# Minibinder interface with a Flavobacteriaceae CSD domain-containing protein

The target is a cold-shock domain (CSD) protein from Flavobacteriaceae, and the binder is a helical design of 91 residues.

Target sequence: MIKQIIKKLINTNKTNTMKEGTVKFFNNAKGFGFIKLNDSDEEIFVHSTNLIDDIKEDDKVKFDVEQGDKGLSAVKVSLI

Starting design: SNNNNSEGEVSIEAMREFMAELEELARELERKKGHSPEYRELIEMLYDQIEVFRDMLEEIERRGASQKERRKLFDIMRILYRYIKRAYNAQ

This is the structural model for those sequences.
């Protein structure tokens, strides 16, 4: 049930809505970090291969959400 | 607007105790899912980040840090904890 809801959310939001958030941290050596979503209490994983711009702690970013192998991930991440 | 800022000071001892909980949770994730190649890379990334947190905490103990700096480190430690906990509980 939850997986089906996530799939529907991803499919409907891919073309319409960017999310916004603030980078909580980014580990440059390992190429990953977490973004705090503006509209929720959730944090979302980001990998360096999904960055459009380089990011660092406290940067304001916009991104899409996709279902990855390890859960939801931020993709097409760019600076606002 | 959210007015839930009843948090007290973040003590070094509380941060060390939470670090130990974070490390133990990462080991439990490794035991539960460490045979999966998919999770093995994630677990290595988590251990590396935990080492970064440990180094930052040791520096804070040596040099001292403001409550703002302590809370910032504590907040990102809690983010990682919640992430590992969700991964551990996933079917």
């Amino acid at each position: 049930m939850i997986k089906q809801i996530i799939k529907k959310l991803i499919n409907t939001n891919k073309t319409n809505t960017m999310k916004e958030g603030t980078v909580k941290f980014f580990n440059n050596a390992k190429g990953f970090g977490f973004i705090k979503l503006n509209d929720s209490d959730e944090e979302i994983f980001v990998h360096s291969t999904n960055l459009i711009d380089d990011i660092k702690e406290d940067d304001k970013v916009k991104f899409d959400v996709e279902q990855g192998d390890k859960g939801l991930s931020a993709v097409k991440v760019s600076l606002i | 607007s959210n007015n839930n800022n009843s948090e007290g000071e973040v003590s070094i001892e509380a941060m060390r105790e939470f670090m130990a909980e974070l490390e133990e949770l990462a080991r439990e994730l490794e035991r539960k899912k460490g045979h999966s190649p998919e999770y093995r890379e994630l677990i290595e990334m988590l251990y590396d980040q935990i080492e970064v947190f440990r180094d930052m905490l040791e520096e804070i103990e040596r040099r001292g840090a403001s409550q703002k700096e302590r809370r910032k480190l504590f907040d990102i430690m809690r983010i990682l904890y919640r992430y590992i906990k969700r991964a551990y509980n996933a079917q």

Binder helices 2 and 3 lie across a sheet that exposes target F25, F32, F34 and F45. Binder M45, Q49, I76, I79 and Y83 cover this aromatic patch. Around it, binder D48 forms a salt bridge with target K30, K72 with target E57 and D58, and R82 with target E43.

Each effect rests on a model's assessment of the interface, so structures and outcomes alike are computed, not measured. Every candidate is made from the baseline, the best design up to that point, and compared with it. Replacements always refer to the binder.

## The aromatic patch and the K70 loop

Y83W enlarges a helix 3 residue that rests on target F34 and F45. In silico, it should lower affinity for the target. The model finds no reliable pose, so there are no new contacts to inspect. The indole may be too large for the space the tyrosine fills.

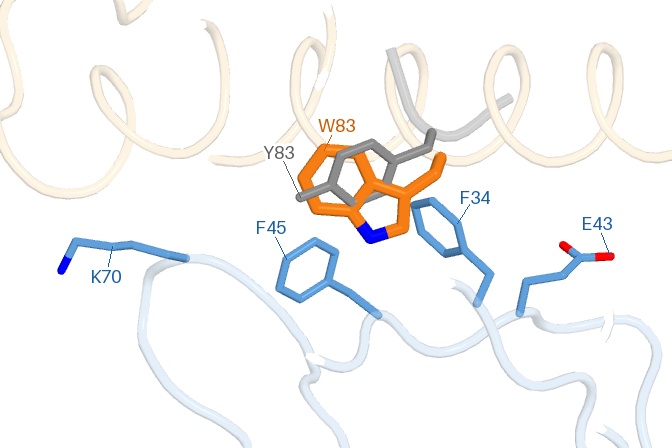
Y83W beside target F34, E43, F45 and K70, with the old side chain gray, the new one orange and target residues blue. These views use one predicted model apiece and draw its polar contacts as dashes; only those that persist from model to model count as bonds in the text.

K32M in helix 1 and A87V in helix 3 replace residues with no steady target contact. Grafting them onto the baseline greatly improves its predicted grip, and both are carried forward. M32 still makes no steady contact, and V87 only grazes target K70. The contacts do not explain a gain this large, and neither replacement can be credited alone.

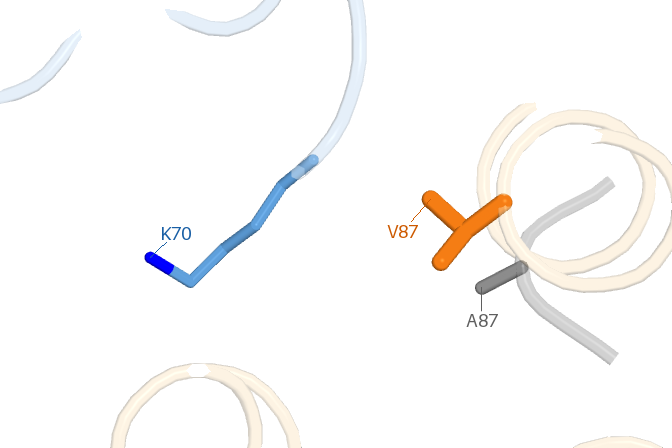
A87V near target K70.

L42Y and R86Q come together. Binder L42 lies against target K70, while R86 forms a salt bridge and a backbone hydrogen bond with target E43. The pair is predicted to bind worse than the baseline. Y42 reaches target F45 as well as K70, but Q86 has no steady partner. Either the lost polar contacts or the ring's bulk could be responsible.

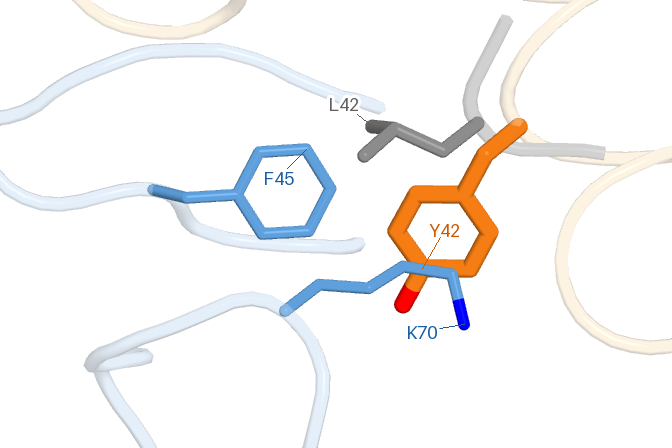
L42Y with target F45 and K70.

E38F replaces a glutamate that sits near the like charge of target D69 and hydrogen-bonds to target K70 through backbone. Binding drops, per the model. F38 keeps that bond and leans on both residues, while binder K72 stops packing against target E57. Although the charge repulsion is gone, a hydrophobic ring is probably a poor match for this charged loop.

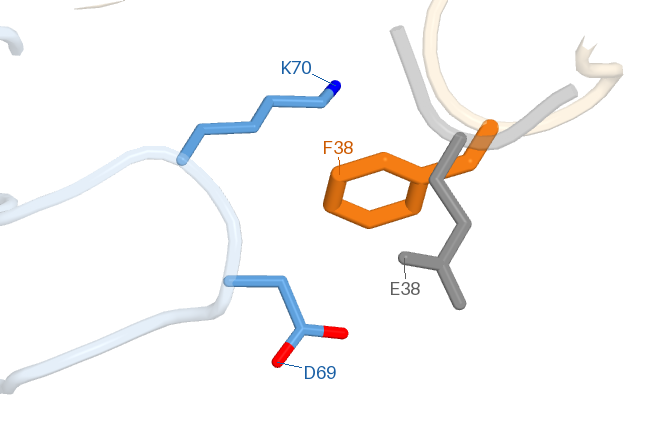
E38F next to target D69 and K70.

L42N and M45I alter helix 2, where L42 touches target K70 and M45 covers target F32 and F45. Introduced together, they are a major setback for predicted binding, and no dependable pose remains. Asparagine makes one position polar and isoleucine shortens the other, so either could spoil the hydrophobic packing.

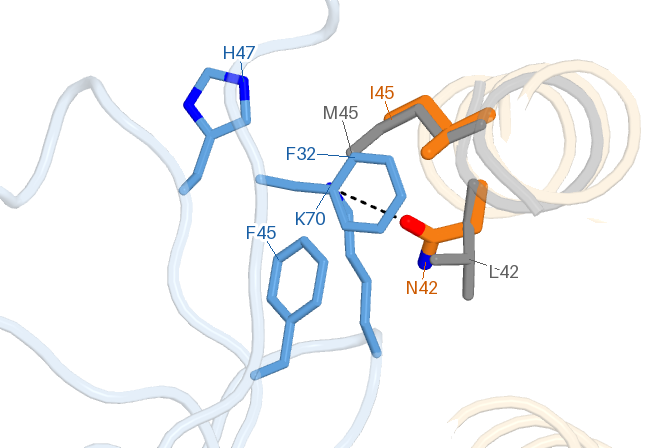
M45I and L42N with target F32, F45, H47 and K70.

I79V and Y83I shrink neighboring residues on helix 3. I79 contacts target K24, F34 and E43, and Y83 contacts target F34 and F45. According to the prediction, the binder becomes much worse at holding the target. The model cannot place it with confidence. Both replacements take material away from above target F34, which may leave the patch poorly covered.

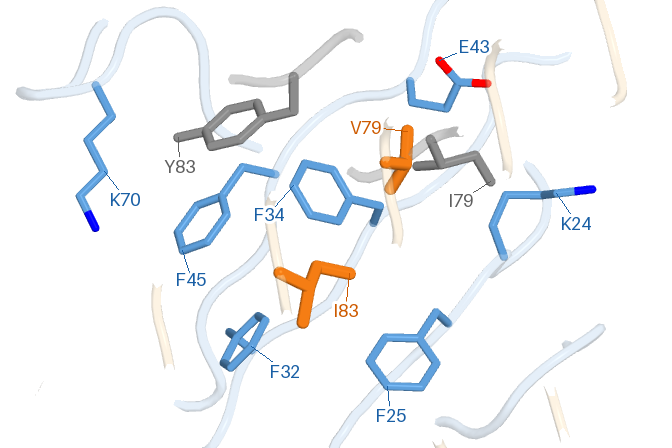
I79V and Y83I over target F25, F32, F34 and F45, with K24, E43 and K70 nearby.

Q49I and L80M are paired next. Binder Q49 lies on target F25 and F32 and hydrogen-bonds to target N27, while L80 touches target F34. In silico, the pair should lower affinity. The pose shifts, placing I49 on target F32 and F45 and M80 on target F25, F32 and F34. Binder E51 and V52 reach target K30, but binder M45 leaves target F32 and binder Y39 leaves target K70. Isoleucine cannot form the bond to N27, which may help hold the helices in register.

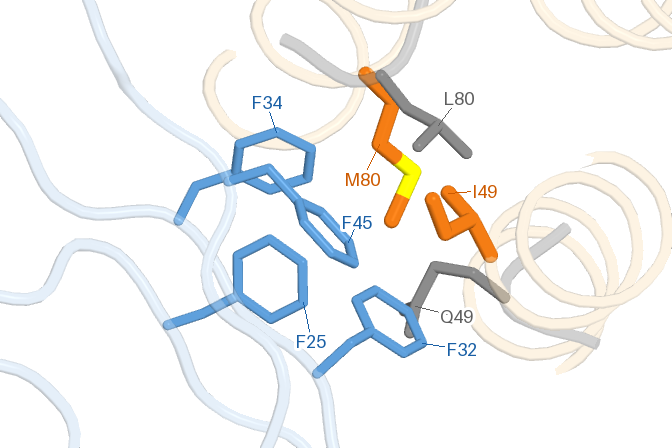
Q49I and L80M with target F25, F32, F34 and F45, the old binder laid onto the new pose.

## Around target F25 and along the edges of the sheet

I76M changes the residue that sits on target F25. With it, the baseline's modelled grip improves greatly, and the replacement is kept. M76 still rests on F25, binder I79 now joins it there, and binder D48 gains a hydrogen bond to target N27. Isoleucine branches right next to the backbone, so removing that branch may let the helix settle better against the ring.

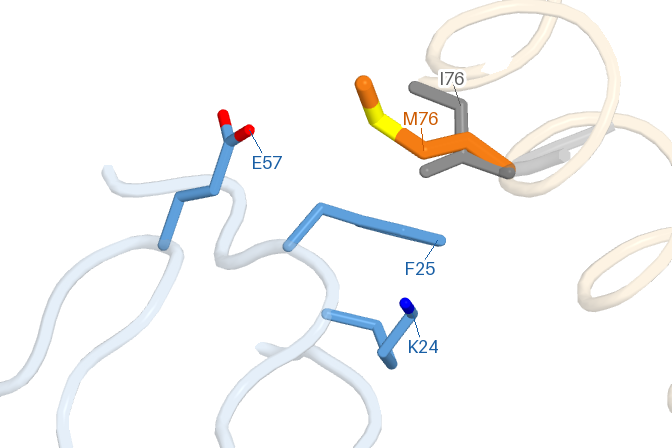
I76M with target K24, F25 and E57.

Y39V shortens a helix 2 side chain that lies against target K70. The predicted result is far worse than the baseline. V39 touches target D69 instead, and binder E38 loses its backbone bond to K70 and approaches the like charge of D69. The bond from binder D48 to target N27 also goes. Binder L42 and Y83 gain contacts, but valine seems too short to hold the lysine's hydrocarbon stem.

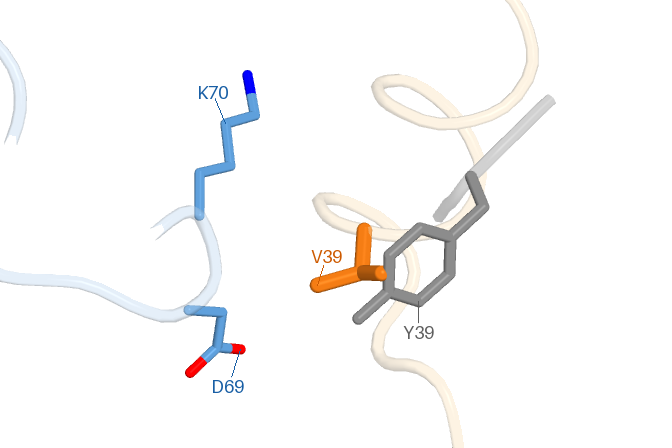
Y39V beside target D69 and K70.

M45I is now combined with R86K. Binder M45 spans target F32 and F45, and R86 only brushes target E43 in this baseline. Binding drops sharply, per the model. I45 keeps F32 but loses F45, K86 forms a salt bridge with target E42, and binder D48 loses its bond to target N27. Both candidates containing M45I fare badly, which suggests that methionine's reach matters, although neither isolates it.

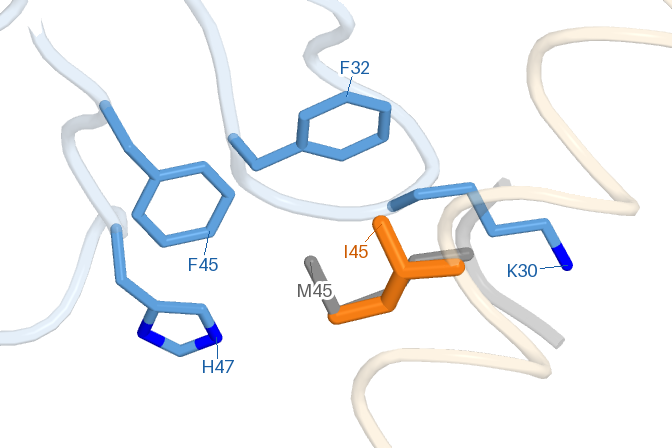
M45I with target K30, F32, F45 and H47.

M76N and A90L both fall on helix 3, where M76 rests on target F25 and A90 has no steady contact. Together they are an improvement for predicted binding and enter the baseline. N76 packs against target K24 and F25 and hydrogen-bonds to the K24 backbone. L90 reaches target K70, and binder M45 adds a contact with target K30. Like methionine, asparagine has no branch next to the backbone, and its amide suits an exposed strand edge. The gain could come from either replacement or both.

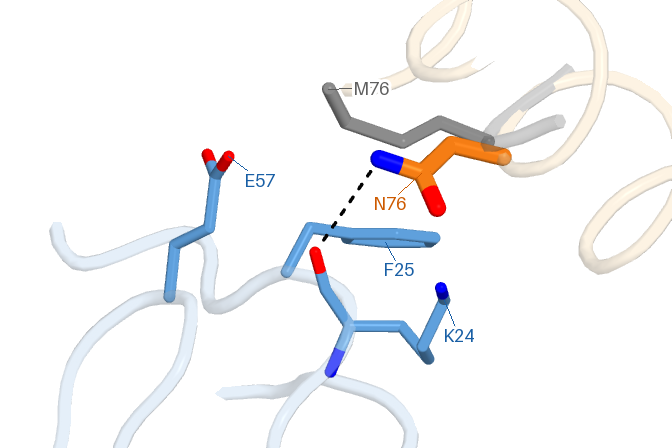
M76N with target K24, F25 and E57.

E38K reverses the charge of a residue with a backbone bond to target K70, and L80I reshapes one that lightly touches target F25, F32 and F34. According to the prediction, the binder is about as good at holding the target as before, so the baseline stays. K38 lies against target D69 and K70 and adds a bond to the D69 backbone, while I80 packs on F25 and F34. Binder N76 loses its bond to target K24 and binder M45 leaves target K30, so gains and losses may cancel.

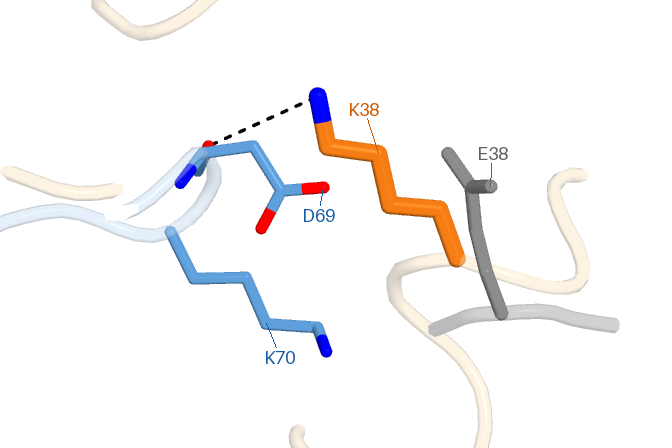
E38K next to target D69 and K70.

## The charged rim and adjoining positions

K72Y replaces the lysine that packs against target E57 and forms salt bridges with target E57 and D58. In silico, it should lower affinity substantially. Y72 still touches E57 and hydrogen-bonds to it. Elsewhere, binder Y39, M45 and R86 find new contacts, while binder N76 loses its bond to target K24 and binder I79 leaves target F25. The contacts give no clear cause, though accommodating a bulky ring here may unsettle the rest of the interface.

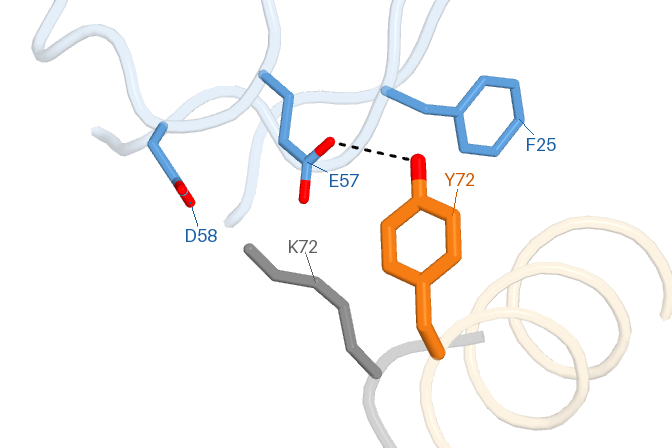
K72Y with target F25, E57 and D58.

Y39M and E44A replace the tyrosine on target K70 and a glutamate that just grazes target K30. The modelled grip is essentially unchanged, and neither is adopted. M39 stays on K70 and A44 has no steady contact, while the hydrogen bonds made by binder E38 and N76 drop out. Set beside Y39V, this suggests that position 39 needs length more than it needs a ring.

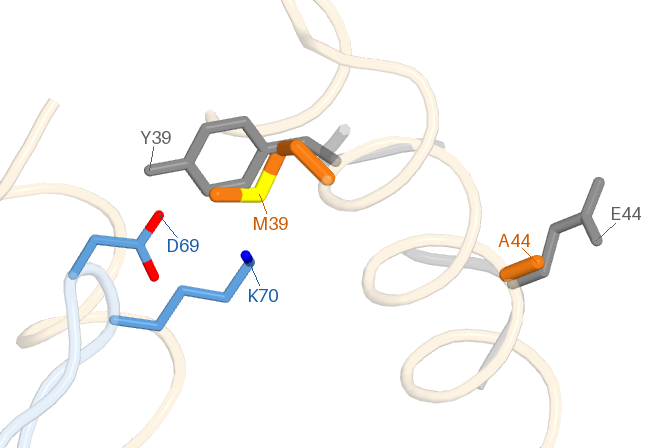
Y39M and E44A, with target D69 and K70 drawn.

E38Q removes the charge from the residue with the backbone bond to target K70. It is predicted to be about equivalent to the baseline and is not kept. Q38 makes only faint contact with target D69 and K70. Glutamate, glutamine and, in a pair, lysine all serve here, so a flexible polar side chain appears to matter more than its charge.

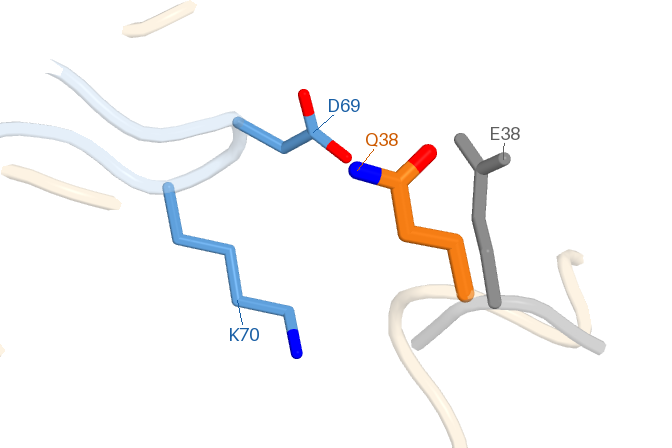
E38Q beside target D69 and K70.

K72N and I79Y change the lysine paired with target E57 and D58 and the isoleucine nestled among target K24, F25, F34 and E43. Binding falls steeply, per the model. N72 retains only a hydrogen bond to E57, and Y79 touches K24 and E43 but neither phenylalanine. Binder R86 gains a salt bridge with E43. The tyrosine may be too large to sit on the aromatic patch, though its effect cannot be separated from that of K72N.

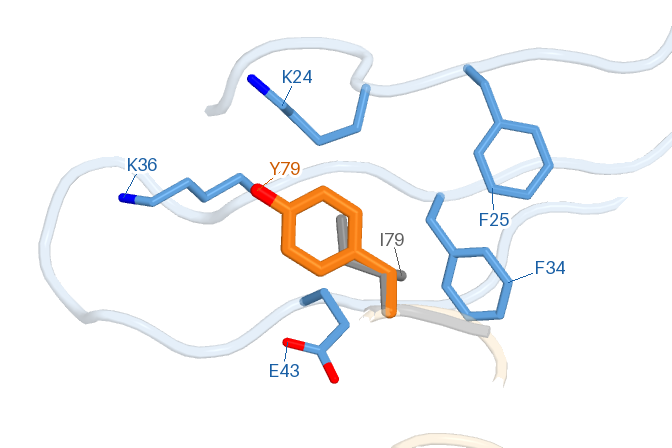
I79Y among target K24, F25, F34, K36 and E43.

K72P puts proline in place of that same lysine, the partner of target E57 and D58. This is a roughly neutral change for predicted binding, and the baseline stands. P72 has no steady target contact, and binder I79 leaves target F25. The salt bridges therefore look dispensable, and their loss alone is unlikely to explain the results with tyrosine or asparagine. Proline may be tolerated because the position lies early in helix 3.

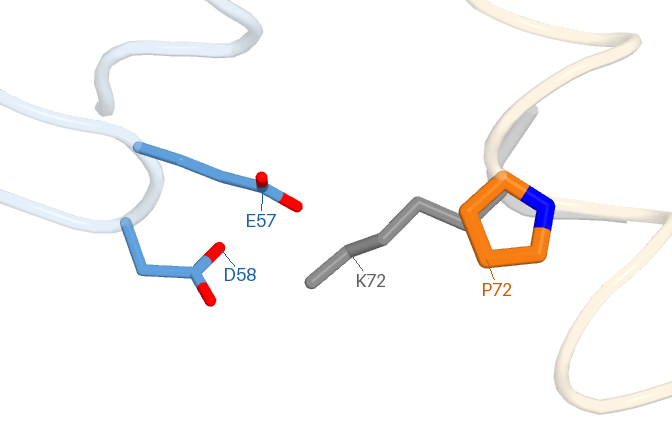
K72P near target E57 and D58.

R82M replaces the arginine that forms a salt bridge with target E43. According to the prediction, the binder is no better or worse at holding the target, so R82 stays. M82 has no steady contact, and binder I79 again leaves target F25. An exposed ion pair competes with water, which may be why this one contributes little.

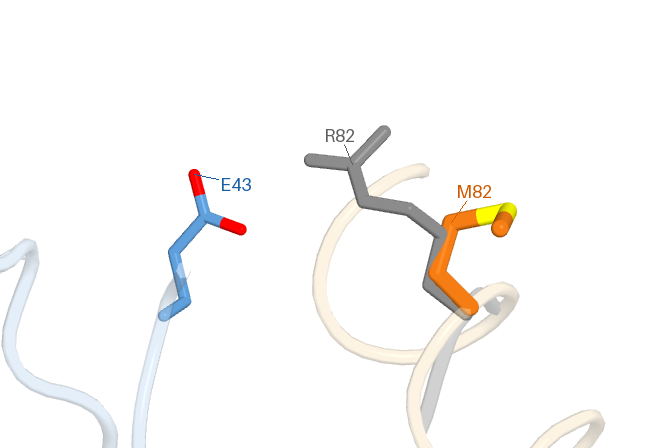
R82M near target E43.

L42A and I79M replace the leucine on target K70 and the isoleucine touching target K24, F25, F34 and E43. In silico, the pair should lower affinity considerably. M79 keeps all four partners, but A42 has none. Binder E38 and L90 also lose target K70, although binder V87 now packs against it. This points toward disrupted packing around K70, but a poorer fit for methionine cannot be excluded.

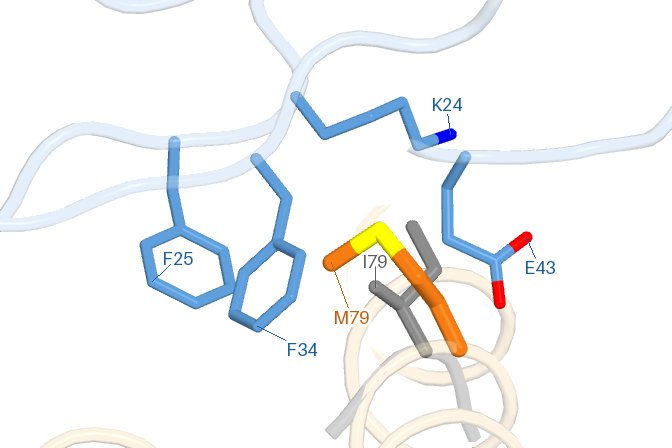
I79M with target K24, F25, F34 and E43.

## What the target wants from a binder

The best design carries K32M, A87V, I76N (by way of methionine) and A90L. It is predicted to bind far better than the starting design, and the model is confident of its interface.

Final design: SNNNNSEGEVSIEAMREFMAELEELARELERMKGHSPEYRELIEMLYDQIEVFRDMLEEIERRGASQKERRKLFDNMRILYRYIKRVYNLQ

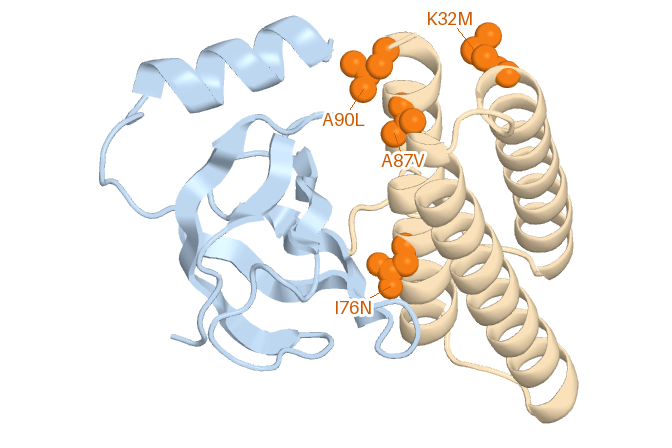
The whole final complex, with the target pale blue, the binder pale orange and side chains that differ from the start as orange spheres.

The predictions favor closely fitted cover for target F25, F32, F34 and F45. Binder M45 supplies a long, flexible side chain, I79 a compact hydrophobic one and Y83 a single ring, with F53 also resting on target F25. Beside the patch, binder D48 and Q49 supply hydrogen bonds to target N27. Position 76 does better without a branch next to the backbone, and asparagine there can also bond to the backbone of target K24.

Around target K70, the predictions favor side chains long enough to pack against the lysine's stem: tyrosine or methionine at binder position 39, and leucine at 42 and 90. Position 38 accepts flexible polar residues. The salt bridges from binder K72 and R82 each appear optional, although position 72 is sensitive to what replaces the lysine.

The single replacements to avoid, by these predictions, are aromatic rings at 38 and 72, tryptophan at 83 and valine at 39. Every candidate that changes L42, M45, Q49, I79 or R86 also fares worse, but always with a second replacement present, so the case for preserving each of these is less direct.